# Reading a minibinder's interface with a DUF488 protein

A tyrosine sits in the middle of the binding site on this target, a DUF488 domain-containing protein from Bacillota. Its ring offers a flat, nonpolar face, while its hydroxyl can form hydrogen bonds. The mostly helical site around it is similarly mixed, with leucines and phenylalanines alongside lysines, an arginine and a glutamate. What should a binder bring to such a surface?

Target sequence: MKKPTGKLYTSNPQGLRYLKEDAELLQITRAGADLPNTTVVKELSPSPYLFKLFVNEWKGKPAEQWWDNYKERFNEELKNETKLIGLRYVYKKLLAGNNVVLICFCSDHRICHRKLVGGEFFKTYGGVKVLELNPVKQDQLSLF

Starting design, a helical minibinder of 85 residues: HLARVLRLQRRLIERLMRVSPEHRAELRRIARIVRRGTIAAAREALRRLERVLEEVDDDEAEAQYVMTEAFFEPEAARRAREARQ

Predicted structure:
Amino acid sequence: MKKPTGKLYTSNPQGLRYLKEDAELLQITRAGADLPNTTVVKELSPSPYLFKLFVNEWKGKPAEQWWDNYKERFNEELKNETKLIGLRYVYKKLLAGNNVVLICFCSDHRICHRKLVGGEFFKTYGGVKVLELNPVKQDQLSLF
Amino acid sequence: HLARVLRLQRRLIERLMRVSPEHRAELRRIARIVRRGTIAAAREALRRLERVLEEVDDDEAEAQYVMTEAFFEPEAARRAREARQ
Repeated sequence: MKKPTGKLYTSNPQGLRYLKEDAELLQITRAGADLPNTTVVKELSPSPYLFKLFVNEWKGKPAEQWWDNYKERFNEELKNETKLIGLRYVYKKLLAGNNVVLICFCSDHRICHRKLVGGEFFKTYGGVKVLELNPVKQDQLSLF
Repeated sequence: HLARVLRLQRRLIERLMRVSPEHRAELRRIARIVRRGTIAAAREALRRLERVLEEVDDDEAEAQYVMTEAFFEPEAARRAREARQ
């Protein structure tokens, strides 16, 4: 089997200033302003249902109250046809040697779907190096 | 989850039949294995599909294989990736 030669990054918009090589910028958000020089890949965003659930019930609350539920739901969504299309789209770019950045707006990458796609799925199963461009400072592990 | 894996394997077989006619006989054998509908058959089919992909240069087929492997046996897939590093 081939090995991907492209590198995968995850980031929020602020982290893009730390990108040091050419890469395709893929915005994986359901809402918000389109970023310049990016391609929107809604297939890798939370479903409209999961997005509404987050906005209406979980946003603004301590992550320990909702992140496990969000993660379980998003990881189940990764198995559906829409997400599989998005996952194969990214994987083929990495196979071709293209670098890719997956972009969402969250300030804390550890509780964001970009980590579930990049830092967990592709790092584990894609055989690629994955780097978050704007990681949060780690003060205490028990805070999240 | 088994039904989803079997569907993904059938799609991969169909893709490979189109892009690699020289593997048609083996792909028909793999399709027969998939039709058994068991976990053991799905595991054997995945192993045989990996061998076919070692001889086929098709990025879409490889992407379909990786997605199937990841969702079928995630722990085994993770260990295989770590061993290949």

All structures here are predicted, and every outcome is computed from them rather than measured. Each variant is compared with the parent, the best design up to that point, and mutations always refer to the binder.

## 1. A63G

What happens when A63G removes a single methyl group from helix 4?

Result: The modelled interaction gets much weaker. In the parent, A63 rests against target R88 and Y91, whereas the glycine variant cannot be placed on the target with confidence. The methyl group probably fills a small space, and glycine's flexibility may also loosen the helix. Alanine stays.

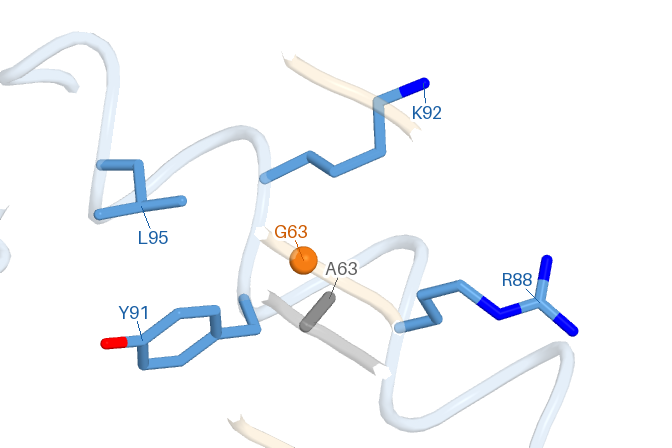
A63G beside target R88, Y91, K92 and L95, with the old side chain in gray, the new in orange and target residues in blue. Here and below, any dashes link polar atoms that lie close in one sampled model; the text counts only contacts that most of the models share.

## 2. F71E

Can a negative charge stand in for an aromatic ring on helix 4, as in F71E?

Result: The calculation strongly disfavors it. F71 lies among target L78, K79, L84, L87 and F121, and with glutamate no reliable bound arrangement emerges. Although a lysine is nearby, this patch is mostly hydrophobic, so burying a carboxylate there is likely to be costly.

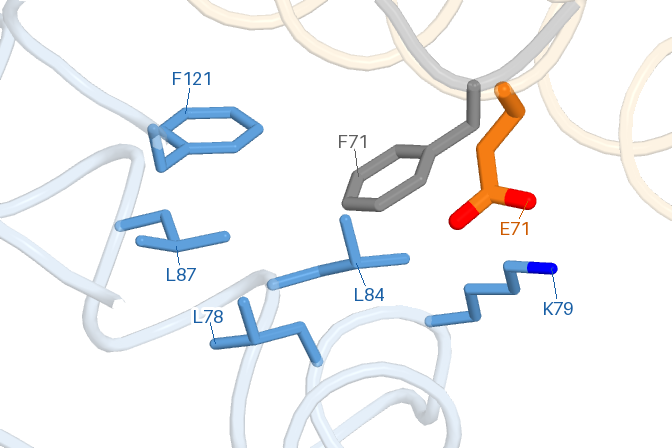
F71E laid onto the parent's pose, with target L78, K79, L84, L87 and F121.

## 3. R81P

How does the design respond to R81P, which puts a proline near the end of helix 4?

Result: The mutation is predicted to be harmless, with no real gain either. R81 touches target Y125 and hydrogen bonds to its backbone, while proline finds no lasting partner. Binder F71 also loses target L87, and binder R78 loses target T124. The end of this helix apparently contributes little. The parent keeps R81.

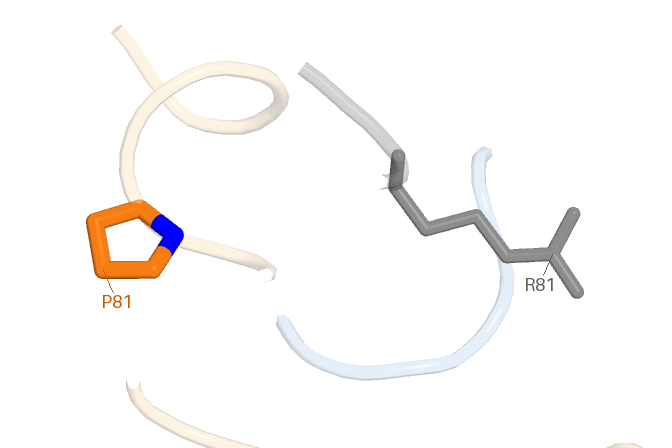
R81P with the old binder laid onto the new pose and no target residue near enough to draw.

## 4. Q64F

What does Q64F achieve by swapping an amide on helix 4 for an aromatic ring?

Result: Predicted binding is about the same. Both side chains lean on target R88, while binder M67 loses its contact with that arginine in the variant. The ring reaches no new partner, which may be why its added hydrophobicity earns nothing. Glutamine remains.

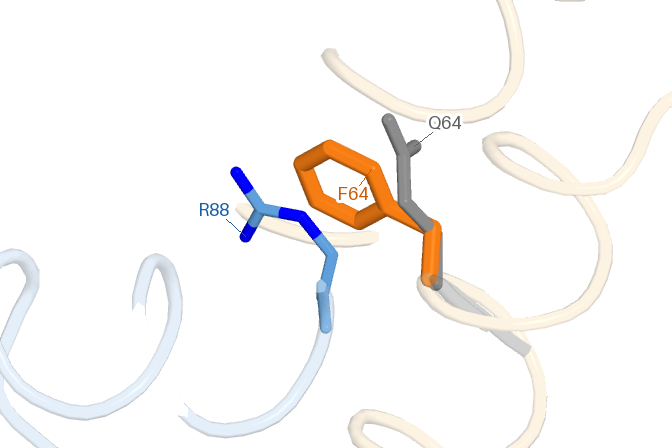
Q64F next to target R88.

## 5. R4F

On helix 1, what follows when R4F trades a positive charge for a ring?

Result: The mutation is predicted to boost binding. R4 lies against target K79 and hydrogen bonds to its backbone. F4 gives up that bond but touches both K79 and L84. Elsewhere, binder M67, F71 and R78 lose target L84, L87 and T124, respectively. Covering the leucine, and removing a positive charge beside a lysine, plausibly outweigh these losses. R4F is carried forward.

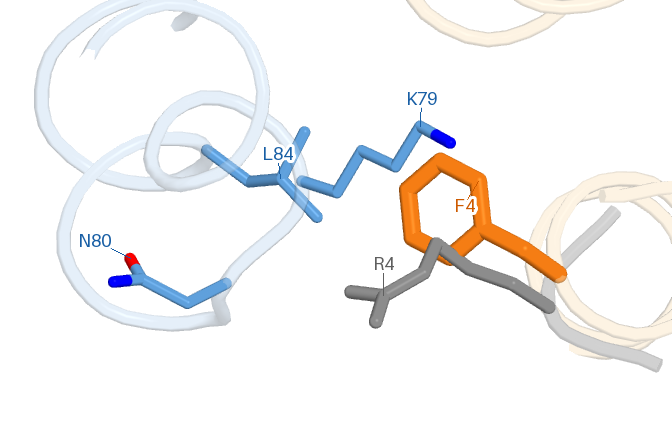
R4F with target K79, N80 and L84.

## 6. D59E

Does one extra methylene matter when D59E preserves the charge on helix 4?

Result: It does, and the modelled interaction gets weaker. D59 forms a salt bridge with target K2 and touches K92 and L95. Glutamate keeps the latter contacts but loses the bridge, and binder A63 parts from target Y91. The shorter acid seems to hold its charge at a more suitable distance, so D59 stays.

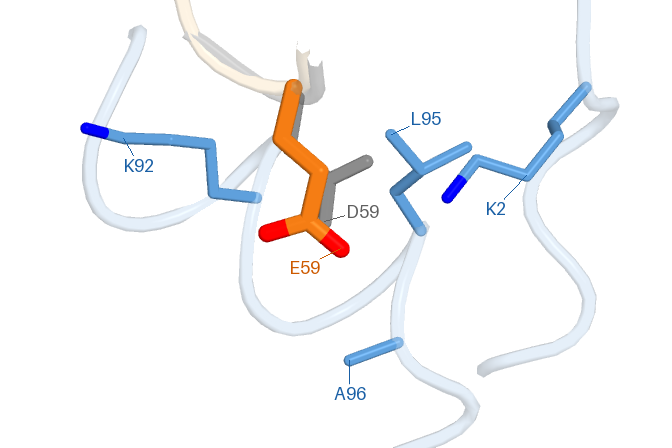
D59E among target K2, K92, L95 and A96.

## 7. F4Y

Suppose F4Y adds a hydroxyl to the ring on helix 1: which way does the prediction move?

Result: Binding is predicted to diminish. Tyrosine keeps the contacts with target K79 and L84 and adds a hydrogen bond to the K79 backbone, so the contacts alone do not explain the decline. Perhaps the bond fails to repay the cost of stripping water from the hydroxyl. Phenylalanine is retained.

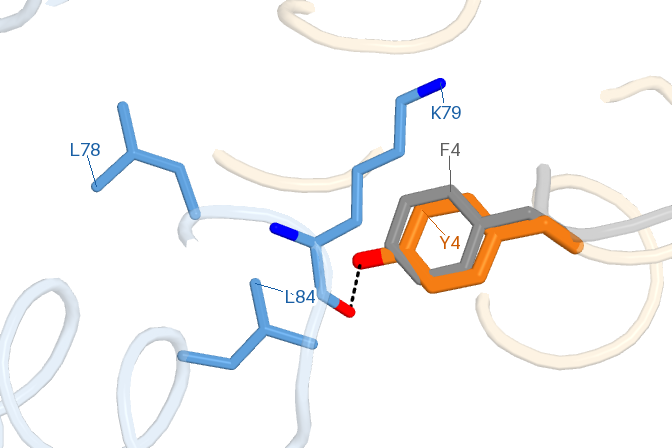
F4Y alongside target L78, K79 and L84.

## 8. L8F

What about another ring, one turn along helix 1, with L8F?

Result: This variant is disfavored by the calculation. L8 only grazes target L84, whereas F8 settles against it. Binder E62 gains a hydrogen bond to target Y91, and binder F71 and R78 regain target L87 and T124. These gains leave the outcome unexplained, a reminder that added contact need not mean a better design. Leucine stays.

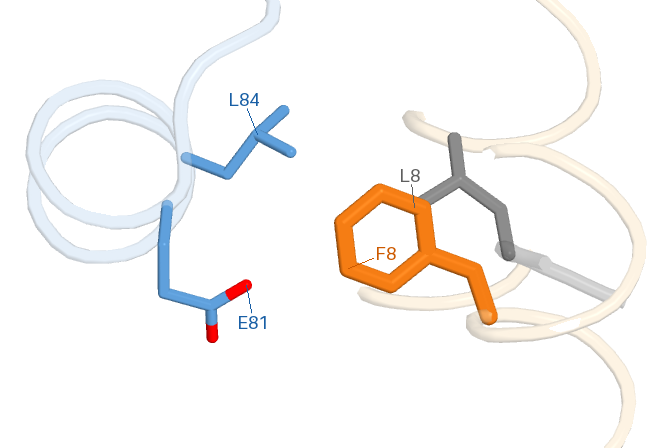
L8F near target E81 and L84.

## 9. F71W

How does a larger aromatic side chain fare on helix 4 in F71W?

Result: It is predicted to be very harmful. Tryptophan still meets target L78, K79 and F121 but misses L84. Binder M67 loses target R88 and binder A70 loses target F121, although binder R81 picks up target G126. The bulkier indole probably fits poorly and disturbs its neighbors. The parent keeps F71.

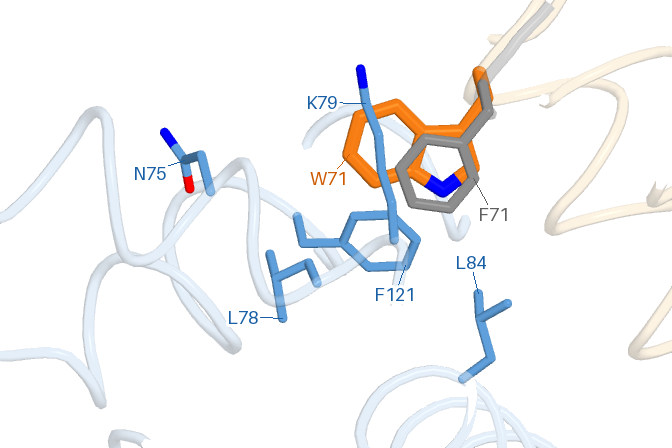
F71W with target N75, L78, K79, L84 and F121.

## 10. V66R

What is the effect of V66R, which replaces a compact hydrophobic residue on helix 4 with a long, charged one?

Result: The modelled interaction weakens. Both residues touch target Y91, and arginine adds a hydrogen bond to it. Meanwhile, binder A63 exchanges target Y91 for K92. Arginine may disturb the close fit around the tyrosine, and its charge may be unwelcome on a lysine-rich surface. Valine remains.

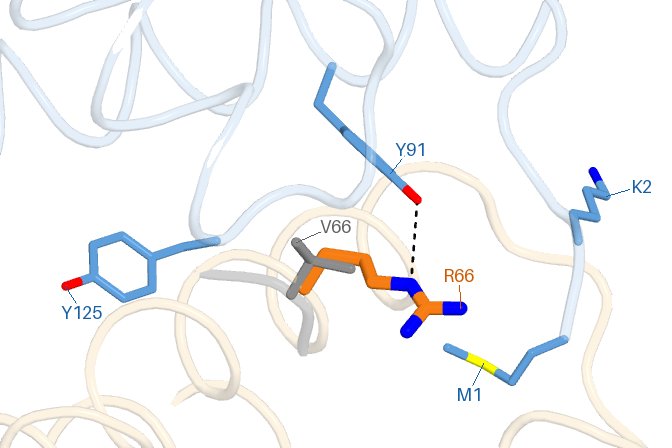
V66R beside target M1, K2, Y91 and Y125.

## 11. A70W

What comes of greatly enlarging a helix 4 side chain through A70W?

Result: The calculation disfavors the change. Tryptophan meets the same target residues as alanine, F121 and Y125, while binder A63 loses target Y91. With no new partner to offset it, the bulk may simply nudge the helix out of position. A70 is kept.

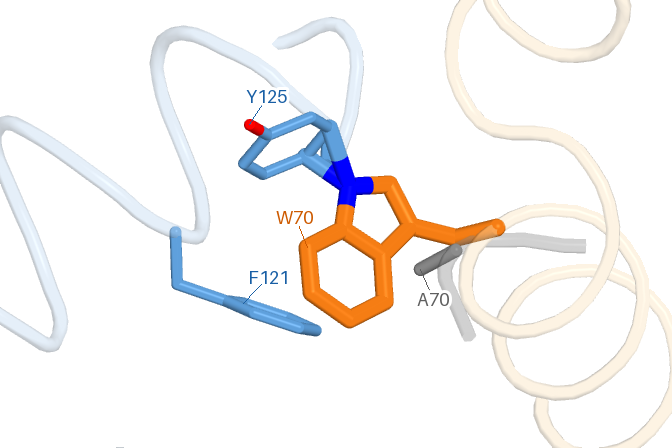
A70W against target F121 and Y125.

## 12. F71I

Can a branched aliphatic side chain do the work of the helix 4 ring in F71I?

Result: Predicted binding diminishes sharply. The parent's F71 reaches target L78, K79, L84 and F121, but the isoleucine variant has no trustworthy placement. Taken with glutamate and tryptophan, this suggests that the patch needs phenylalanine's size and flat shape as well as its hydrophobicity. F71 stays.

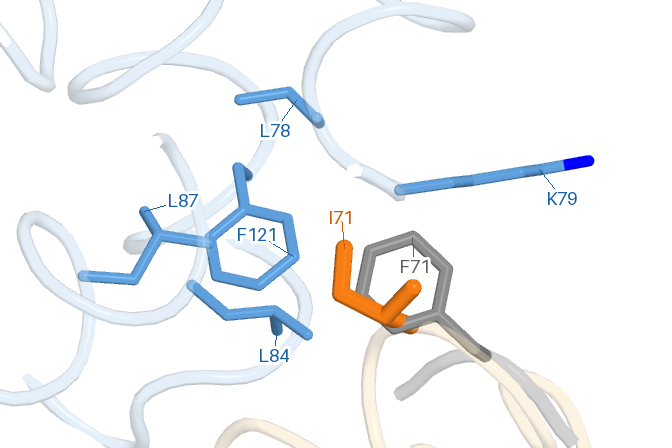
F71I with target L78, K79, L84, L87 and F121.

## 13. A63Y

What if position 63 on helix 4 grows, as in A63Y?

Result: The variant is strongly disfavored by the calculation. Tyrosine retains alanine's contacts with target R88 and Y91 and hydrogen bonds to the backbone of L84 and R88. However, the binder shifts: its D59 loses target K92 and L95, and its E62 also loses L95. Since glycine fares badly too, the space appears suited to a methyl group, and alanine is retained.

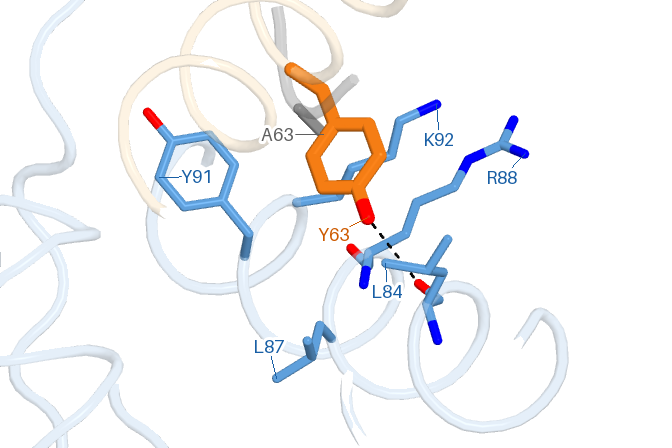
A63Y among target L84, L87, R88, Y91 and K92.

## 14. L53F

On helix 3, how does a ring compare with leucine in L53F?

Result: The mutation is predicted to be harmful. Either side chain touches target M1, and the variant adds a hydrogen bond between binder E62 and target Y91. Nothing in these contacts accounts for the decline. The parent is unchanged.

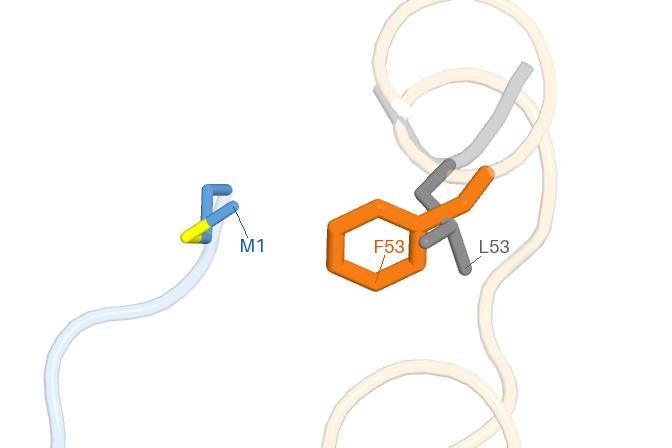
L53F next to target M1.

## 15. E62V

What happens when E62V turns an acid on helix 4 into a small hydrophobic residue?

Result: The modelled interaction gets stronger. E62 touches target M1, K2 and L95 and hydrogen bonds to the K2 backbone, while valine keeps only M1 and L95. Target K2 loses its salt bridge with binder D57 but now nestles against binder D59. A nonpolar side chain probably suits the methionine and leucine better than a carboxylate does. E62V joins R4F in the parent.

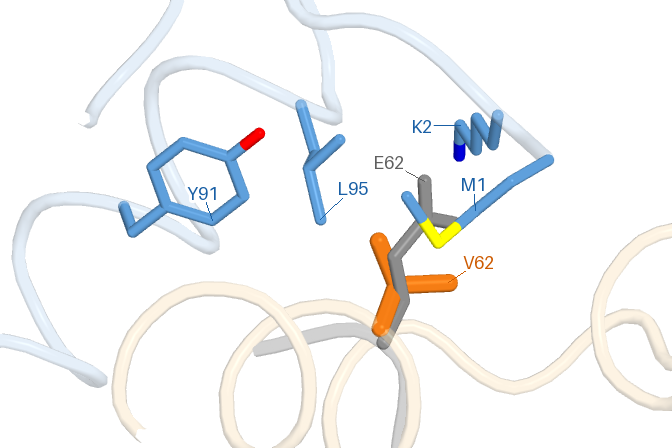
E62V with target M1, K2, Y91 and L95.

## 16. E50Q

Does neutralizing an acid on helix 3 with E50Q make a difference?

Result: The calculation is essentially indifferent. Neither glutamate nor glutamine makes persistent contact with the target, so this charge presumably matters little to the interface. The mutation is not carried forward.

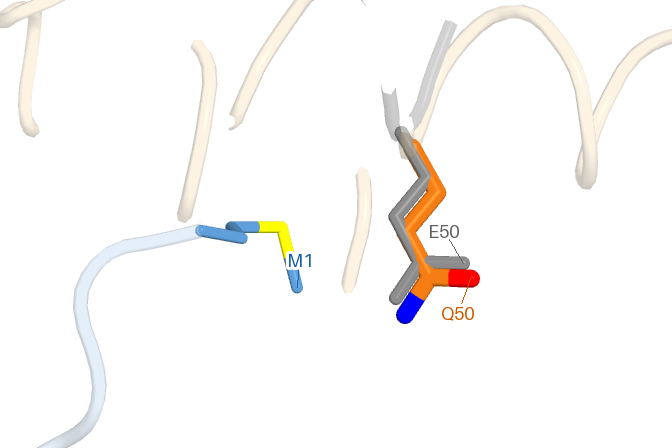
E50Q shown with target M1.

## 17. P74Q

How does the design fare when P74Q replaces a proline within helix 4 with glutamine?

Result: The change is predicted to be helpful. Both residues lie against target Y125, so the contacts offer no clear reason. One possibility is the backbone: proline lacks the amide hydrogen used in helical hydrogen bonding, and glutamine may allow a more regular helix. P74Q is kept.

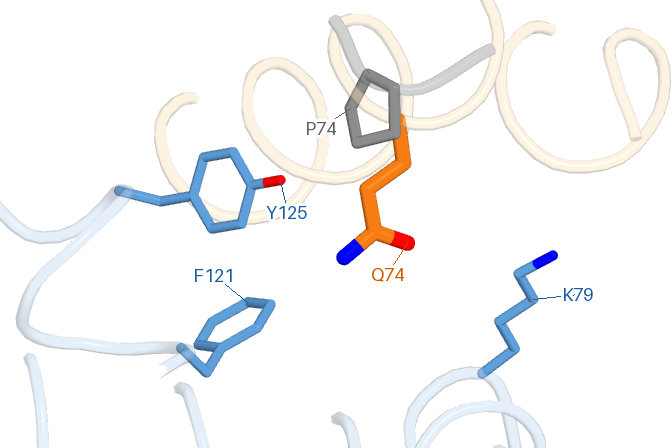
P74Q near target K79, F121 and Y125.

## What this target wants from a binder

The best design overall is R4F/E62V/P74Q. The calculation favors it by a wide margin over the starting design, and its interface is predicted with confidence.

Final sequence: HLAFVLRLQRRLIERLMRVSPEHRAELRRIARIVRRGTIAAAREALRRLERVLEEVDDDEAVAQYVMTEAFFEQEAARRAREARQ

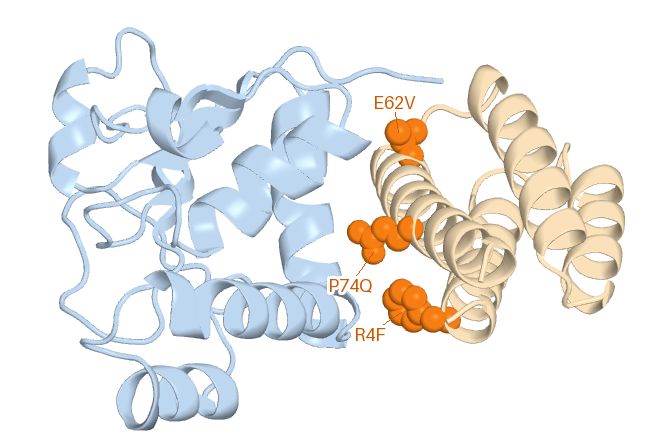
The whole final complex, with the target in pale blue, the binder in pale orange and the side chains of R4F/E62V/P74Q as orange spheres.

Binder helix 4 carries most of the modelled interface. The predictions favor phenylalanine at position 71, against target L78, K79, L84 and F121, with another phenylalanine reaching K79 and L84 from position 4 on helix 1. They favor compact nonpolar residues along the contact face: valine at 62 against target M1 and L95, alanine at 63 and valine at 66 against target Y91, and alanine at 70 against target F121 and Y125. Leucine is preferred to phenylalanine at 8 and 53, and glutamine to proline at 74.

Among the charged contacts, the predictions favor aspartate at 59, paired with target K2. Binder E60 also bridges to target R88 and K92, binder R11 bridges to target E81, and binder M67 lies against target L87, Y91 and F121, although no variant tests these positions.

The predictions argue most strongly against replacing binder F71 or changing the size of A63. They also discourage bulk at 70, arginine at 66, a longer acid at 59 and a polar tip at 4. On this surface, they tend to reward a nonpolar side chain of fitting size more than an added hydrogen bond.